The target is an AraC effector-binding domain-containing protein from Bacillaceae.

Target sequence: MEVNIVTLPAFKVRGRKWEGTYQQVPGLKEVIKKVENEKEEINPMDPDYQWGLSVHTIENGFVHFSGFEVEDANTQEDYEEMNVQFHTYMNVHHPKGRDIGETYASIYQWFRDGNAKPYLEPATNYYDGLPLKFEKYPVDRDFDDPHFDIYIPIQA

Starting binder: SLAYFEFEELMGALINYLSSENPSEEKKERVKQLFKKYGLDYDKFSRNEDKQDEYIKEIVKKILKR

Predicted complex (target, then binder):
Amino acid sequence: MEVNIVTLPAFKVRGRKWEGTYQQVPGLKEVIKKVENEKEEINPMDPDYQWGLSVHTIENGFVHFSGFEVEDANTQEDYEEMNVQFHTYMNVHHPKGRDIGETYASIYQWFRDGNAKPYLEPATNYYDGLPLKFEKYPVDRDFDDPHFDIYIPIQA
Amino acid sequence: SLAYFEFEELMGALINYLSSENPSEEKKERVKQLFKKYGLDYDKFSRNEDKQDEYIKEIVKKILKR
Repeated sequence: MEVNIVTLPAFKVRGRKWEGTYQQVPGLKEVIKKVENEKEEINPMDPDYQWGLSVHTIENGFVHFSGFEVEDANTQEDYEEMNVQFHTYMNVHHPKGRDIGETYASIYQWFRDGNAKPYLEPATNYYDGLPLKFEKYPVDRDFDDPHFDIYIPIQA
Repeated sequence: SLAYFEFEELMGALINYLSSENPSEEKKERVKQLFKKYGLDYDKFSRNEDKQDEYIKEIVKKILKR
């Protein structure tokens, strides 16, 4: 597995939040598609890529934020924004055709091998042992078998 | 812990399967293989759609207690 260590500047993501159980993930796909269809209204600075931010801080499910990177002020009350701080990440590509579970298991093993420490906030329970996960999707991906880049914040 | 490795492997495949409107036989077989690997009952899971949330919760607890 090829791993890169990269820094990203602070950026802002505009979109919609989803929260649910693992069985409810078809509802997450509907939110992601809705946000993709709203791309023109959101007015992204990087319209070729959609962000997905996930964290497993709830029992039997997870929280996801689907959106686009933006620079302008939010003039639409229907959208939420997430401000992402300047950070250092481990970065891995997930190729089309690979099982997403295998990719994330390999990421967890990379941390377990001591290559870096994940940036875990104190007193937060991460049910999957990983911090907030940043997924950058090309908008032209195969929605049912996507390729995308994964960024996991690490301690500098 | 190794329990998180197993969680990522299983739940990644399971989420991918559950999110698919018409999952391929490959996605289904991957889930079946992982259920067998971790001593879980796929037939119980697949036949009780009304109870899937409860069963998934039991599965997660079993994996993370290792």

All structures and outcomes here are computed from models of the interface, not measured.

Q: Binder S19, in helix 1, rests against target V25. What does S19->D do?

A: Predicted affinity falls. D19 keeps V25 and adds target K29, including a backbone hydrogen bond, but binder L2 and Y4 lose target R112 and Y127, respectively. Those distant losses may outweigh the gains.

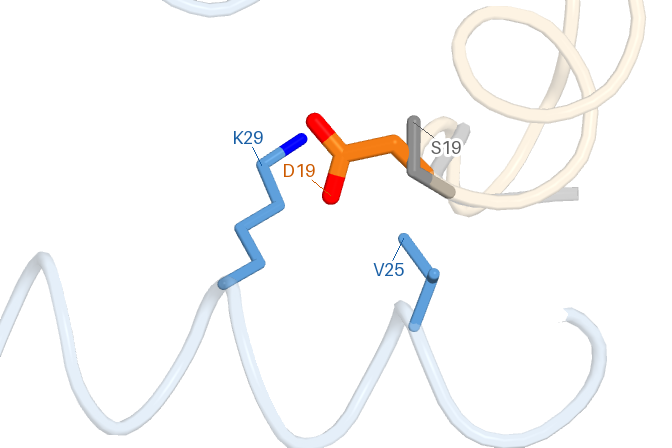
S19->D beside target V25 and K29, with the old side chain gray, the new one orange and target residues blue. The close-ups each come from a single predicted structure, whose polar contacts are dashed; the description keeps to bonds found in a majority of the models.

Q: In helix 1, Y4 lies against target Y108, Y127, D128 and G129, F5 meets A105 and Q109, and E9 grazes G101 and A105. What about Y4->Q, F5->L and E9->L together?

A: The design ranks worse than the starting binder. L5 adds target Y108 and L9 meets E102 and A105, but Q4 gives up Y127 and D128. Losing the broad tyrosine ring is a plausible cause, though no mutation is isolated.

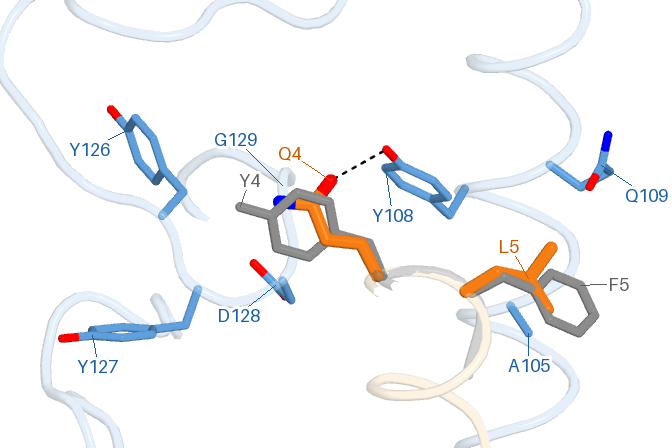
Y4->Q and F5->L near target A105, Y108, Q109 and Y127.

Q: Also in helix 1, E6 has no lasting target contact, F7 touches target D128, and L18 only brushes Y22, Q23, V25 and P26. How do E6->Y, F7->Y and L18->F fare?

A: The modelled interface improves, and all three carry forward in the new running best. Y7 hydrogen-bonds to target Y22 and adds Y127, F18 settles against Y22 and Q23, and binder I15 gains target V25 and F62. Y6 still finds no steady partner, so the new hydroxyl at 7 and ring at 18 are the likelier contributors.

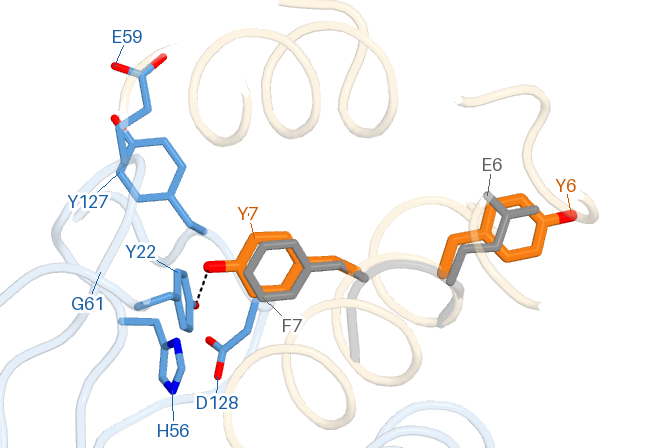
F7->Y and E6->Y, with target Y22, Y127 and D128.

Q: Binder E9 skims target G101 and A105, V60 in helix 4 contacts target E59 and Y127, and the terminal R66 hydrogen-bonds to target N125. What follows from E9->Y, V60->F and R66->L?

A: The design is far inferior by the score, and the model cannot place it reliably. The rings may crowd the interface, and leucine cannot replace arginine's side-chain hydrogen bonding, but the cause is unresolved.

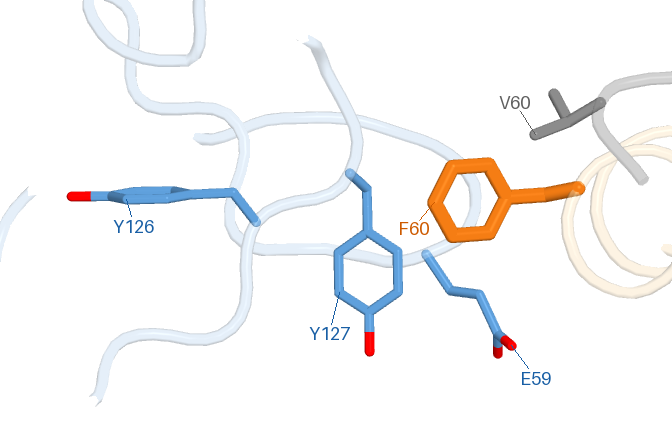
V60->F near target E59, Y126 and Y127.

Q: Binder F18 sits against target Y22 and Q23. What happens with F18->K alone?

A: Predicted affinity decreases sharply. K18 keeps Q23 but loses Y22, while binder Y4 and Y7 both lose target Y127. New polar contacts elsewhere do not compensate, suggesting that a flexible, charged chain is a poor substitute for a ring beside Y22.

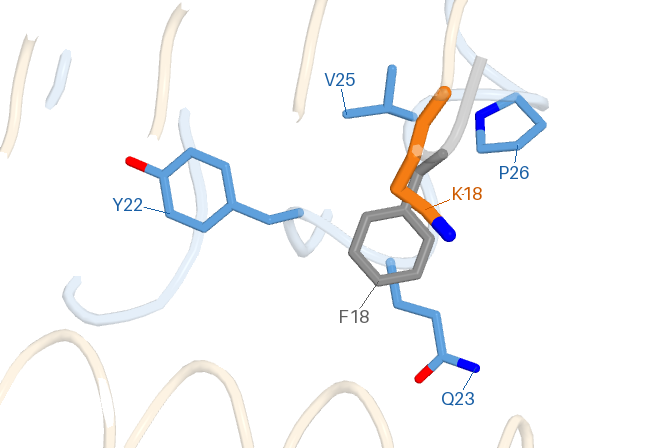
F18->K beside target Y22, Q23, V25 and P26.

Q: Binder F5 contacts A105 and Q109 on a target helix. Does F5->M make a difference?

A: The design ranks about the same, and the running best keeps F5. M5 holds Q109 and trades A105 for Y108. This position apparently accepts a sizeable hydrophobic side chain without requiring a ring.

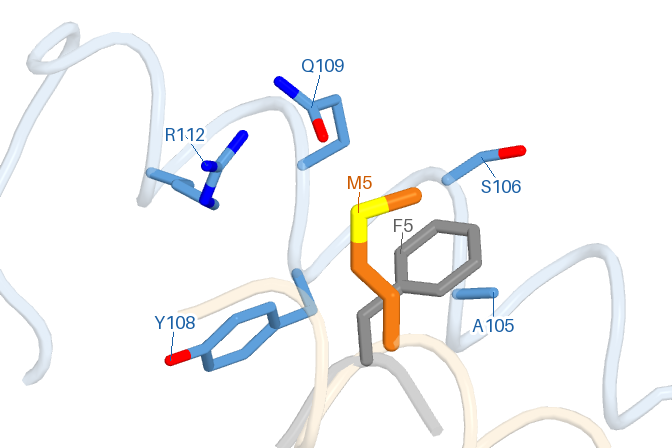
F5->M near target A105, Y108 and Q109.

Q: Binder L2 touches target R112, and R66 bonds to target N125. D53, in helix 4, hydrogen-bonds to target T21, contacts Q23 and makes a backbone hydrogen bond to N60. What about L2->Y, D53->S and R66->Y?

A: The modelled interface deteriorates badly, leaving no dependable binding geometry. Serine may be too short to take over from D53, though either new tyrosine could also be responsible.

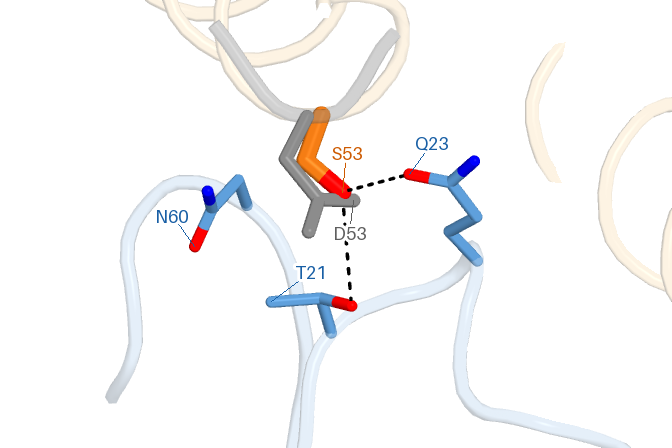
D53->S beside target T21, Q23 and N60.

Q: R30, in helix 2, forms salt bridges with target D99 and E102. In helix 4, D53 bonds to target T21 and K57 lies against E59 and N60. How do R30->P, D53->R and K57->R fare?

A: The design ranks far worse, and its placement is uncertain. Proline cannot form salt bridges and tends to disrupt helices, while R53 reverses a charge and adds bulk. Either could explain the result.

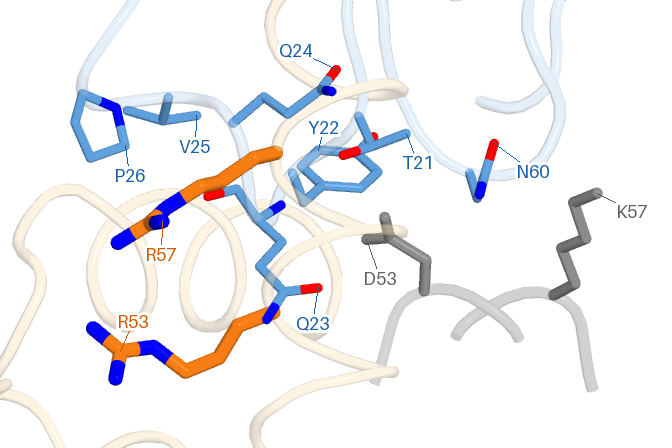
D53->R and K57->R laid onto the earlier design's pose, near target T21, Q23 and N60.

Q: Binder E8, in helix 1, touches target Y104, A105 and D128, putting like charges close together. What does E8->Y do?

A: Predicted affinity decreases. Y8 hydrogen-bonds to the side chain and backbone of target D128 and adds Y108 and L130. However, binder S1, Y4 and F5 lose contacts with target Y108, Y127 and Q109, respectively. The ring may gain its contacts by displacing the start of the helix.

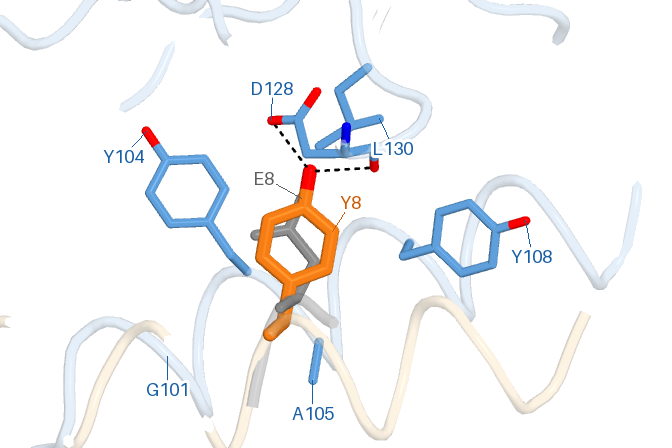
E8->Y among target Y104, A105, Y108, D128 and L130.

Q: Binder Y4 covers target Y108 and the Y127–G129 loop. In helix 4, Q52 hydrogen-bonds to target Q23 and K57 meets E59 and N60. What comes of Y4->F, Q52->Y and K57->G?

A: By the score it is much inferior, and no trustworthy complex emerges. Glycine removes the lysine side chain and may loosen helix 4, but its effect cannot be separated from the other mutations.

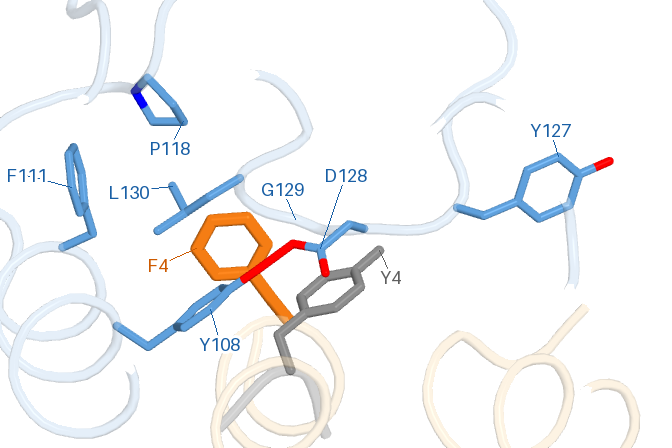
Y4->F near target Y108, Y127, D128 and G129.

Q: Binder Y7 bonds to target Y22 and touches Y127 and D128, E8 meets Y104, A105 and D128, and Q52 bonds to Q23. What about Y7->E, E8->F and Q52->P?

A: The ranking is far worse, with no reliable docking. Each mutation is suspect: E7 puts an acid near target D128, F8 adds bulk, and P52 may distort helix 4.

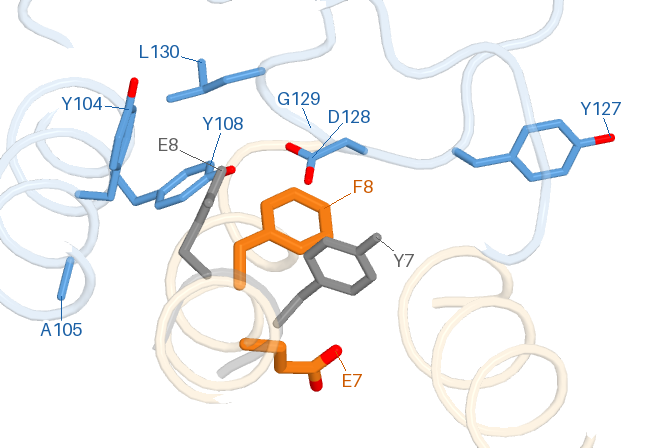
E8->F and Y7->E near target Y104, Y108, Y127 and D128.

Q: Binder E8 still lies against target Y104 and A105, close to the acidic D128. What does E8->Q do?

A: Predicted affinity rises, and Q8 joins the running best. It keeps Y104 and A105 and hydrogen-bonds to the backbone of D128. The amide probably relieves charge repulsion while staying close to glutamate's size, sparing the neighboring contacts that tyrosine disturbs.

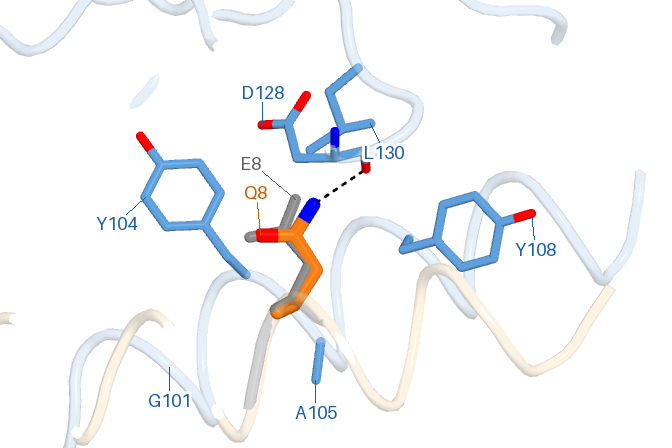
E8->Q beside target Y104, A105 and D128.

Q: Binder Y7 hydrogen-bonds to target Y22 while lying against Y127 and D128. How does Y7->Q fare?

A: Predicted affinity falls steeply. Q7 bonds to the backbone of Y127 but loses both the Y22 bond and the packing, and binder I15, N16 and V60 also lose contacts. Tyrosine's reach and flat surface seem to bridge two target loops in a way glutamine cannot.

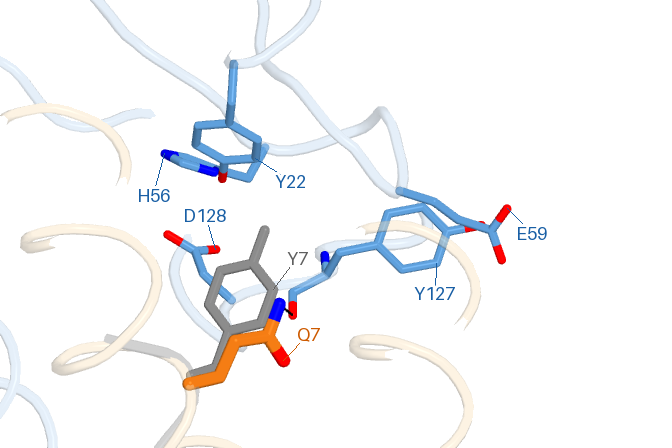
Y7->Q near target Y22, Y127 and D128.

Q: Binder Y4 spans target Y108 and Y127–G129, Q8 bonds to the D128 backbone, and V60 contacts target E59 and Y127. What follows from Y4->N, Q8->H and V60->L?

A: The modelled interface deteriorates markedly. N4 hydrogen-bonds to target Y108 but loses Y127 and G129. H8 keeps the backbone bond and adds Y108, D128 and L130 packing, while L60 trades its partners for target N60. Reduced coverage of Y127 may matter, as may the ring at 8.

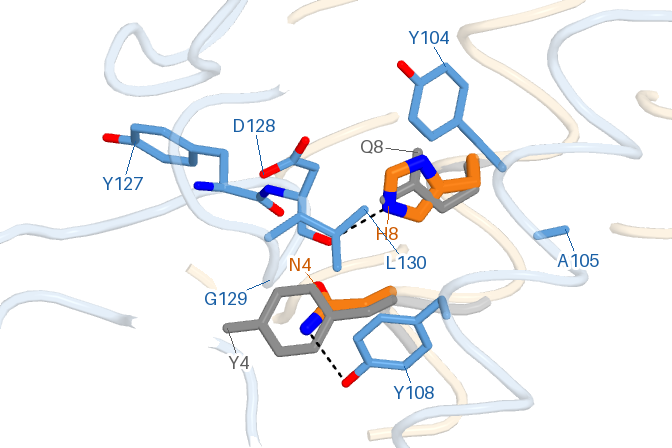
Q8->H and Y4->N near target Y104, Y108, Y127 and D128.

Q: Binder Y4 lies along target Y108 and Y127–G129, G12 in helix 1 hardly reaches D99, I100 and G101, and D53 hydrogen-bonds to T21. What about Y4->N, G12->W and D53->N?

A: This design ranks far below the running best. N4 again bonds to target Y108 and loses Y127. W12 presses against I100, G101 and Y104, and N53 loses the T21 hydrogen bond while bonding to Q23 and N60. Binder N16 also loses its bond to target D99. Tryptophan may prop the helix away, but the blame cannot be assigned.

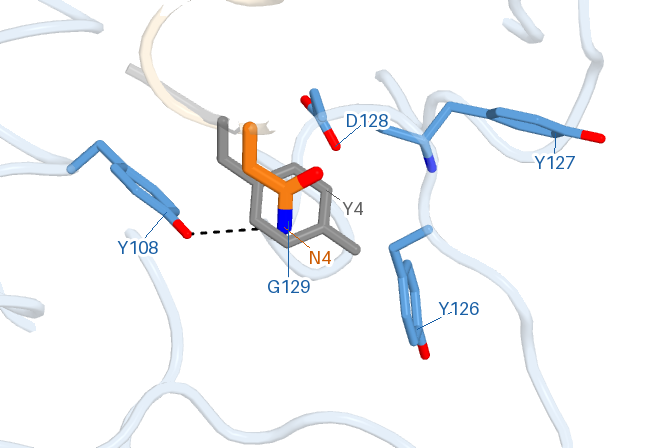
Y4->N beside target Y108, Y127, D128 and G129.

Q: Binder F18 meets target Y22 and Q23, loop residue E49 makes a backbone hydrogen bond to Q23, and V60 touches target E59 and Y127. How do F18->H, E49->N and V60->R fare?

A: The design is greatly inferior by the score, and the model settles on no convincing arrangement. Replacing hydrophobic side chains with polar ones at 18 and 60 may weaken packing, though no contacts are available to confirm it.

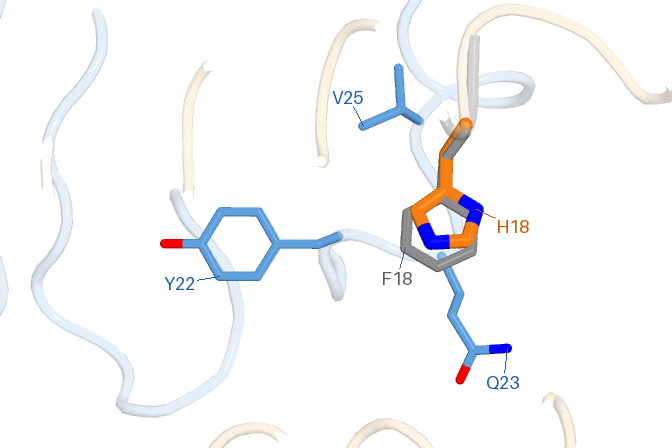
F18->H near target Y22, Q23 and V25.

The best design overall carries E6->Y, F7->Y, E8->Q and L18->F. It ranks far better than the starting binder, and its interface is predicted with confidence.

Final binder: SLAYFYYQELMGALINYFSSENPSEEKKERVKQLFKKYGLDYDKFSRNEDKQDEYIKEIVKKILKR

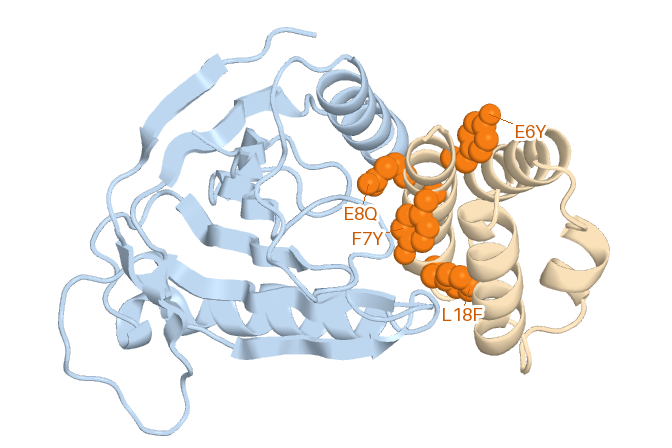
The final complex, with the target pale blue, the binder pale orange and side chains that differ from the start as orange spheres.

The predictions favor a binder whose first helix offers tyrosine at 7, linking target Y22 to Y127 and D128, phenylalanine at 18 against Y22 and Q23, and a neutral amide at 8 beside D128. These preferences have single-mutation support, and position 5 accepts either phenylalanine or methionine.

Evidence is less direct for positions changed only in combination. It favors keeping binder Y4 across target Y108 and Y127, R30 against acidic D99 and E102, and G12 small. In helix 4, it favors polar Q52, D53 and K57 along target T21, Q23, E59 and N60, with compact V60 against Y127.

The predictions argue against an acid or bulky ring at 8, an acid at 19, giving up the aromatic side chains at 7 and 18, and probably proline or glycine substitutions within helices. Added contacts are not enough: several designs that gain them while losing packing against target Y127 rank worse.